# Antibody replacements at a tail assembly protein interface

The target is a tail assembly protein: MVITIEHIRNVHFCSKGARYFCERHGLDWNEFIKNGLPEEVVLATGDHMAIEVVEAAWAAKRNKQ

The starting Fv, numbered sequentially along each chain: VH: EVQLQQSGPELVKPGASVKISCKASGYTFTDYVMNWVKQSPEKSLEWIGEMNTGIGLVTYNQNFKAKATLTVDQSSSTAYMQLKSLTSEDSAVYYCARDLFRLYGPRFPSGNVWGTGTTVTVSS VL: DIQMTQSPASLSASVGATVTITCRTSENVYEYLAWYQQRQGKSPQLLVYAASNLEDGVPSRFSGSGSGTQYSLKINSLQSEDVARYYCQHSLSDPETFGGGTQLEIK

The structures, and every verdict on whether binding strengthens, weakens or holds, are computed rather than measured.

## The loops facing target Lys16 and Ile33

Trial 1 puts tryptophan in place of VH Val33, which touches target Lys16, and valine in place of VL Leu92, which touches target Ile5 and Ile33 and hydrogen-bonds through its backbone to Trp29. The design ranks worse than the start, which remains the baseline. Trp33 reaches target Tyr20, perhaps displacing VH Asn52 and Leu103, which lose that contact. Val92 keeps only Ile33. Either replacement could be responsible.

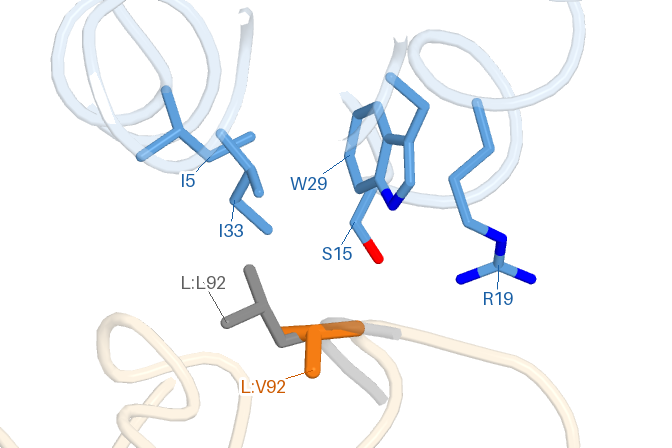
Valine (orange) in place of VL Leu92 (gray), with target Ile5, Trp29 and Ile33 (blue). Dashes in these pictures mark polar contacts in a single prediction; the text counts only contacts that most of the models share.

Trial 2 puts asparagine in place of VH Gly105, which has no stable target contact. Predicted binding is stronger, and this becomes the baseline. Asn105 makes no stable contact either, but neighboring VH Pro106 now meets target Gly17 and Met49 and bonds backbone to backbone with Cys14. The effect is probably indirect, through loop shape.

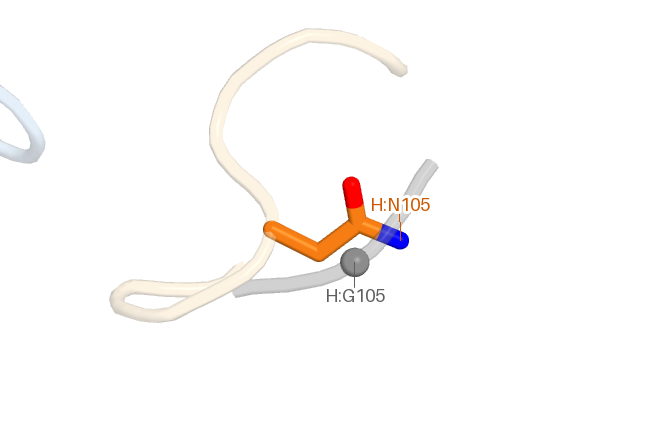
Asparagine in place of VH Gly105, with no target residue near enough to draw.

Trial 3 puts tyrosine in place of both VL Leu92, beside target Trp29 and Ile33, and VL Glu96, which forms salt bridges with target Lys16 and Arg19. The pair underperforms in silico. Tyr92 touches Ile5, Ser15 and Ile33 but loses the Trp29 bond. Tyr96 reaches both basic residues without balancing their charge, a plausible cost.

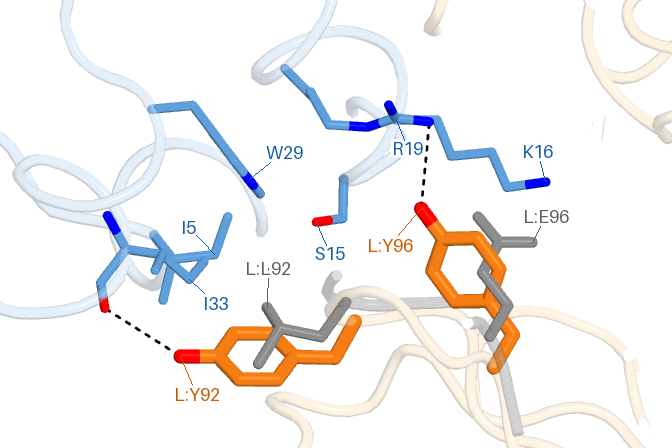
Tyrosines in place of VL Leu92 and Glu96, with target Lys16, Arg19 and Ile33.

Trial 4 puts asparagine in place of VH Tyr104, which rests against target Arg24, and arginine in place of VL Leu92, next to target Trp29 and Ile33. It ranks far worse. Asn104 holds no contact, and Arg92 only grazes the target. A positive charge may sit poorly near target Arg19, though neither replacement is isolated.

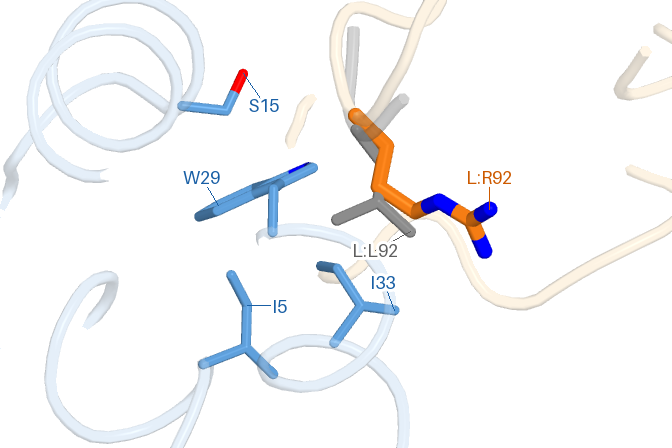
Arginine in place of VL Leu92, with target Ile5, Trp29 and Ile33.

## Around target Cys14 and Ser15

Trial 5 puts aspartate in place of VH Ser110 and tyrosine in place of VH Asn112, both without stable contacts, plus glutamate in place of VL Asp94, which pairs with target Arg19. The set is predicted to be beneficial and becomes the baseline. Asp110 touches target Cys14 and hydrogen-bonds to the backbone of Ser15 and Lys16. Tyr112 brushes Lys16, and Glu94 keeps the salt bridge. Carboxylates suit backbone NH groups, but the credit belongs to the set.

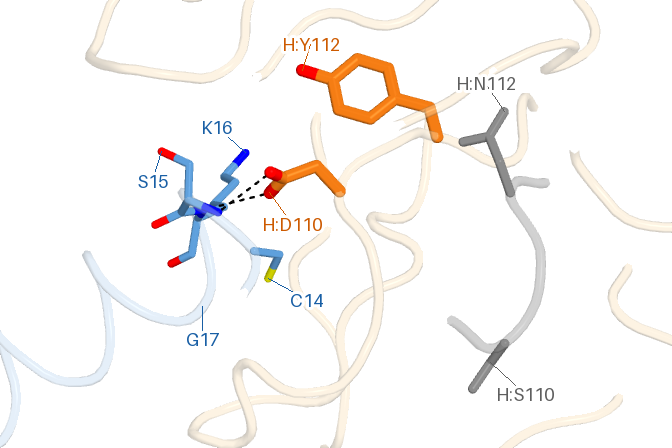
Aspartate and tyrosine in place of VH Ser110 and Asn112, near target Cys14 to Gly17, with the old binder overlaid on the new pose.

Trial 6 puts asparagine in place of VH Arg107, phenylalanine in place of VL Tyr32 and tyrosine in place of VL Leu92. On the target, Arg107 touches Phe13 and pairs with Glu52, Tyr32 lies against Ile5, Arg9, Cys14 and Ser15 and bonds to Phe13's backbone, and Leu92 meets Ser15, Trp29 and Ile33. Predicted binding is much weaker. Packing largely survives, so the lost Glu52 salt bridge and hydrogen bonds to Phe13 and Trp29 are likely causes.

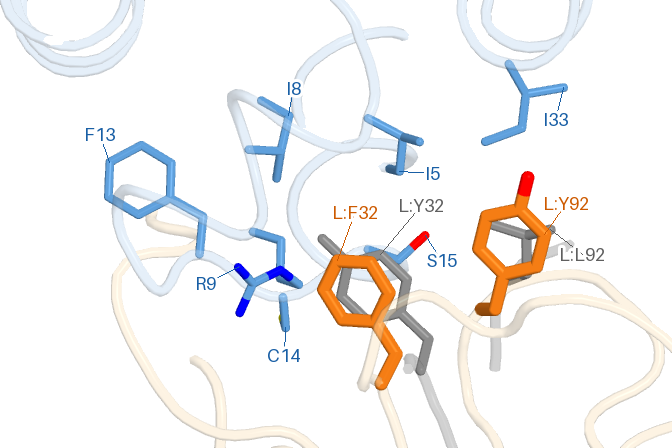
Phenylalanine and tyrosine in place of VL Tyr32 and Leu92, with target Ile5, Phe13 and Ile33.

Trial 7 puts glutamine alone in place of VL Tyr32, the ring spanning that patch. It ranks worse. Gln32 touches and hydrogen-bonds to target Ser15 only, suggesting that new polar bonds cannot repay the ring's broad contact.

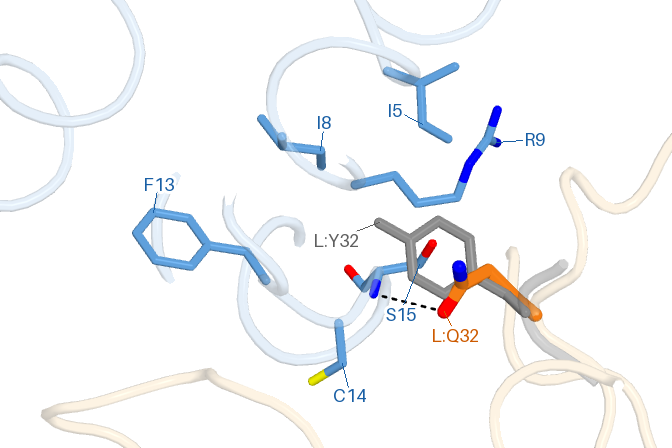
Glutamine in place of VL Tyr32, with target Arg9, Phe13 and Ser15.

Trial 8 puts isoleucine in place of the same VL Tyr32 and tyrosine in place of VL Ser93, which skims target Arg19, Trp29 and Ile33. The model finds this design less likely to bind. Tyr93 settles against target Trp29, Asn30 and Ile33, but Ile32 retains only Ile5 and Ser15, a loss that may outweigh the gain.

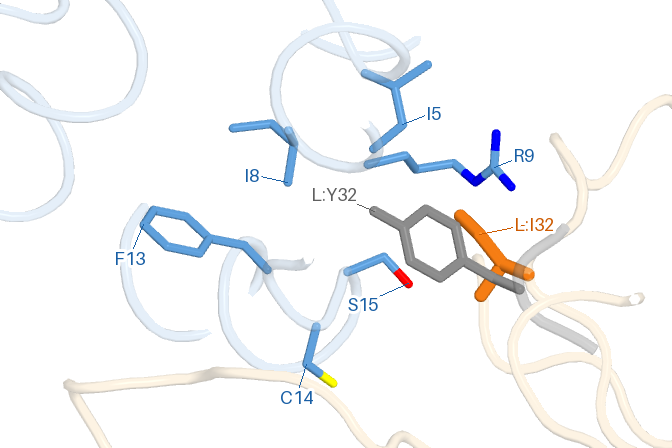
Isoleucine in place of VL Tyr32, with target Ile5, Phe13 and Ser15.

## CDR-H3 and the neighboring VL loops

Trial 9 puts tyrosine in place of VH Pro106, which contacts target Phe13, Cys14, Gly17 and Met49, and phenylalanine in place of VL Tyr30, which contacts target Ile5, Glu6 and Arg9. The pair is predicted to be neutral, so the baseline stays. Tyr106 adds target Phe21 and hydrogen bonds to Arg24 and Asp47, while Phe30 loses Glu6. The effects could cancel, or both be small.

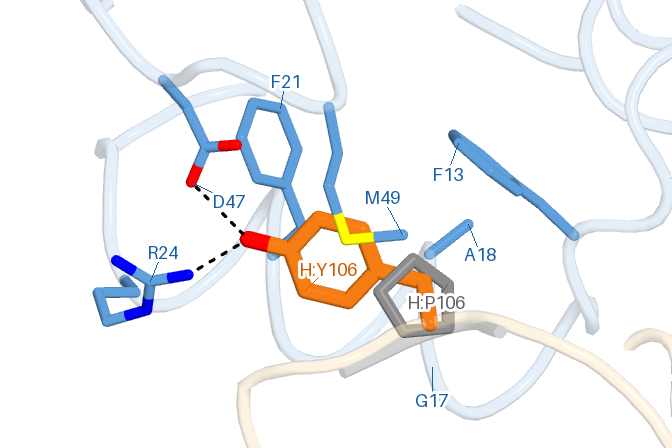
Tyrosine in place of VH Pro106, with target Phe21, Arg24 and Asp47.

Trial 10 puts arginine in place of VH Pro109, which grazes target Cys14, and alanine in place of VL Leu92, which meets target Ser15, Trp29 and Ile33. The result ranks far worse. Arg109 stays peripheral, and Ala92 loses leucine's packing and backbone bonds. Alanine may be too short, although removing proline could also loosen CDR-H3.

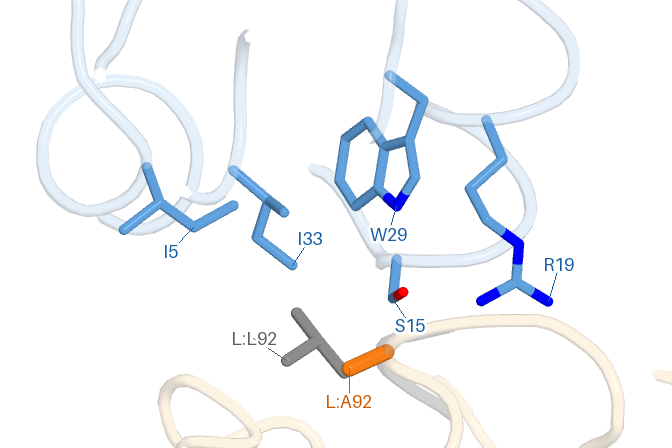
Alanine in place of VL Leu92, with target Ser15, Trp29 and Ile33.

Trial 11 puts valine in place of VH Pro106, against target Phe13, Gly17 and Met49. Predicted binding is about the same, and proline stays. Valine preserves these contacts and the backbone bond to Cys14, so proline's ring seems dispensable.

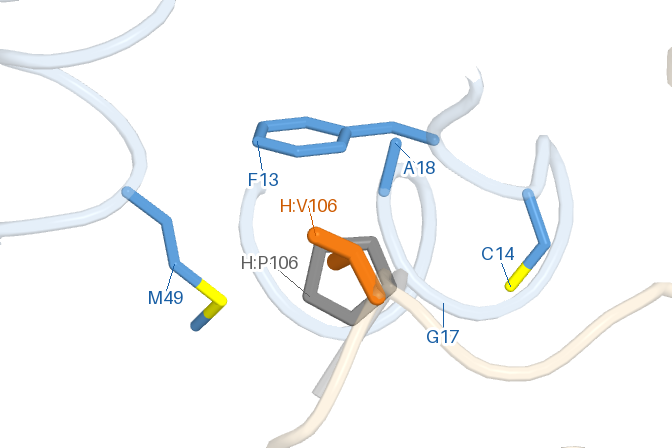
Valine in place of VH Pro106, with target Phe13, Cys14 and Met49.

Trial 12 puts tyrosine alone in place of VH Pro106, on that same surface. It ranks about level with the baseline and is not kept. Tyr106 again reaches target Phe21, Arg24 and Asp47. The added contacts bring no evident gain, perhaps because the new hydrogen bonds merely replace bonds to water.

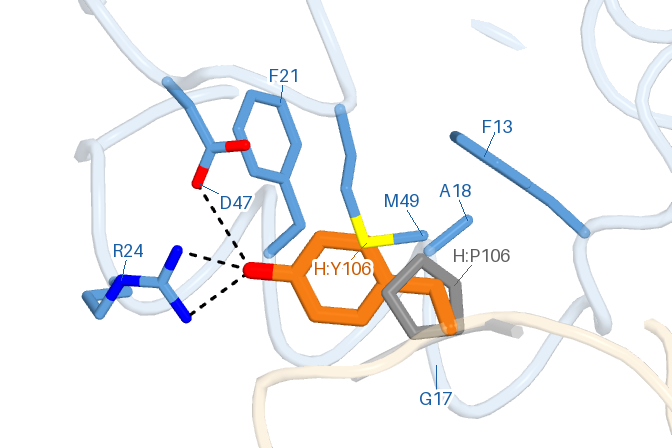
Tyrosine in place of VH Pro106, with target Phe21, Arg24, Asp47 and Met49.

Trial 13 puts glutamine in place of VH Tyr104, against target Arg24, and arginine in place of VH Pro106, against target Phe13, Gly17 and Met49. The pair outperforms the baseline in silico and succeeds it. Gln104 only brushes Met49. Arg106 keeps the Cys14 backbone bond, lies along Gly17, Phe21 and Met49, and forms a salt bridge with target Asp47. That pairing may outweigh repulsion from nearby Arg24, though Gln104 could also contribute.

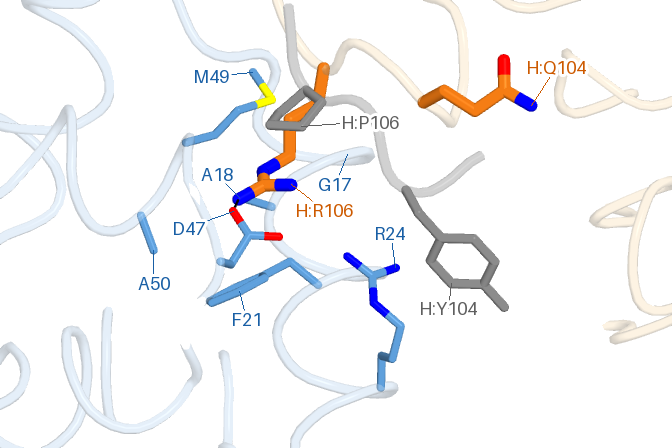
Glutamine and arginine in place of VH Tyr104 and Pro106, with target Arg24, Asp47 and Met49.

## Around target Arg9 and Arg19

Trial 14 puts glutamate in place of VL Leu92, which touches target Ile33 and bonds through its backbone to Arg19 and Trp29. This is predicted to be strongly deleterious. Glu92 instead engages target Arg9 and Ser15, the pose shifts, and VH Val33, Asn35 and Glu50 lose contacts with target Lys16. The new salt bridge apparently costs the wider fit.

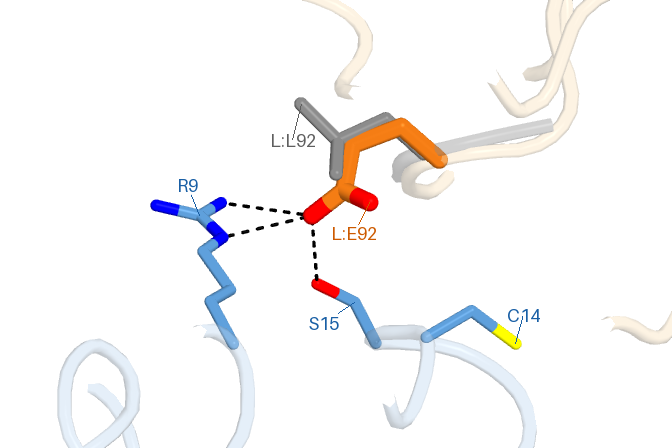
Glutamate in place of VL Leu92, near target Arg9 and Ser15, with the old binder overlaid on the new pose.

Trial 15 combines glutamate in place of that same VL Leu92 with isoleucine in place of VH Arg107, which contacts target Val11, Phe13, Met49 and Glu52. It ranks far worse. The model cannot place the binder reliably, so contacts offer no explanation.

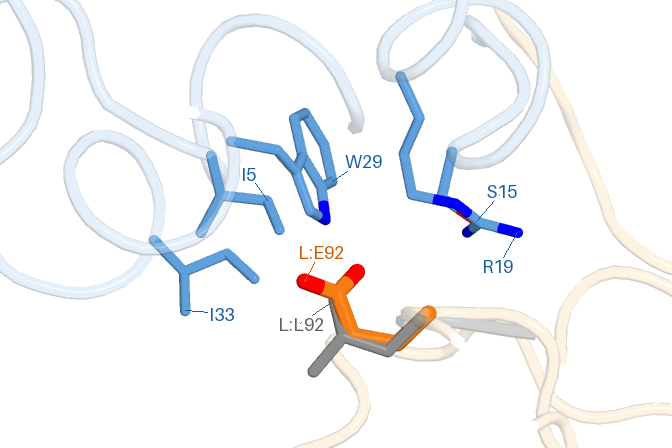
Glutamate in place of VL Leu92, overlaid on the baseline's pose near target Trp29 and Ile33.

Trial 16 puts valine in place of VL Tyr32, which contacts target Ile5, Arg9 and Phe13 through Ser15. Predicted binding is weaker. Val32 reaches only Ser15, again suggesting that smaller side chains cannot cover this patch.

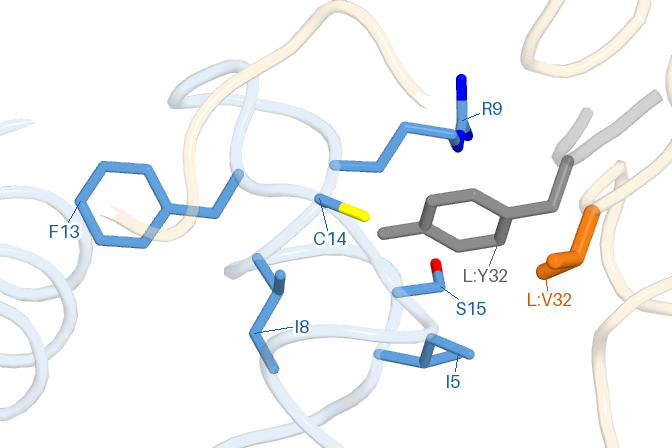
Valine in place of VL Tyr32, with target Ile5, Arg9 and Ser15.

Trial 17 puts aspartate in place of VL Glu96, the partner of target Lys16 and Arg19. The replacement is predicted to be neutral and is not kept. Both salt bridges persist, so charge seems to matter more than length.

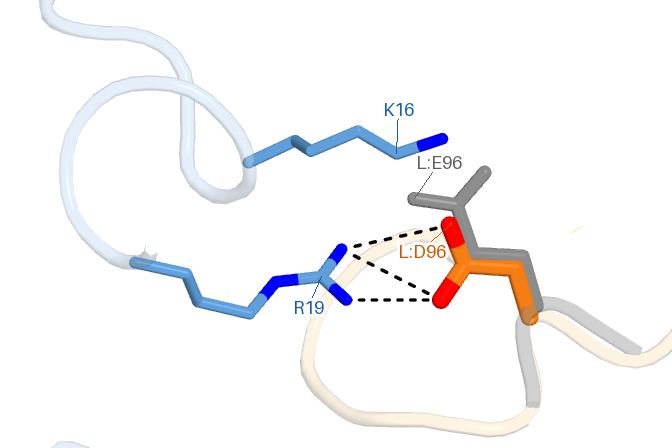
Aspartate in place of VL Glu96, with target Lys16 and Arg19.

## The whole interface

The best design comes from trial 13 and ranks far better than the start, with a confidently predicted interface. It carries VH Gln104, Asn105, Arg106, Asp110 and Tyr112, and VL Glu94.

Its sequence: VH: EVQLQQSGPELVKPGASVKISCKASGYTFTDYVMNWVKQSPEKSLEWIGEMNTGIGLVTYNQNFKAKATLTVDQSSSTAYMQLKSLTSEDSAVYYCARDLFRLQNRRFPDGYVWGTGTTVTVSS VL: DIQMTQSPASLSASVGATVTITCRTSENVYEYLAWYQQRQGKSPQLLVYAASNLEDGVPSRFSGSGSGTQYSLKINSLQSEDVARYYCQHSLSEPETFGGGTQLEIK

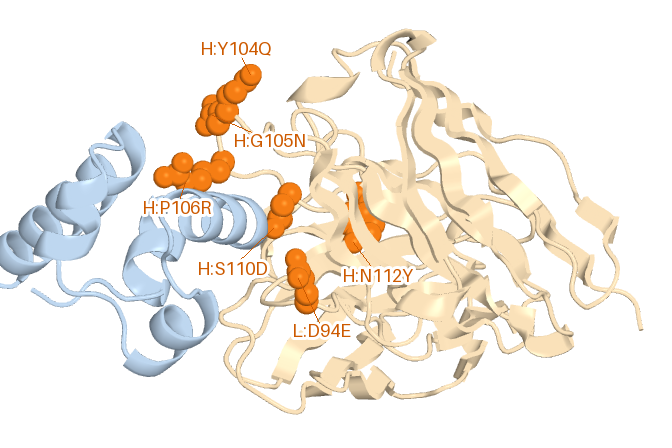
The final complex, with the target pale blue, the binder pale orange and the replaced side chains as orange spheres.

The predictions favor acidic partners for target Lys16 and Arg19, supplied by VH Glu50, VH Asp99 and either acid at VL 96. They favor tyrosine at VL 32, for its broad ring and hydroxyl, and leucine at VL 92, against target Ile33.

In CDR-H3, they favor Asn105, probably for loop shape, and backbone bonds from VH 106 and 108 to target Cys14 and His12. VH Arg106 and Arg107 pair with target Asp47 and Glu52, and VH Asp110 sits against Cys14, although none of these is tested alone. VH 106 also tolerates proline, valine and tyrosine.

The predictions disfavor shrinking VL Tyr32 and placing glutamate at VL 92. Designs with any other tested replacement of Leu92, or without the charge at VL 96 or VH 107, also rank worse, though each carries additional changes.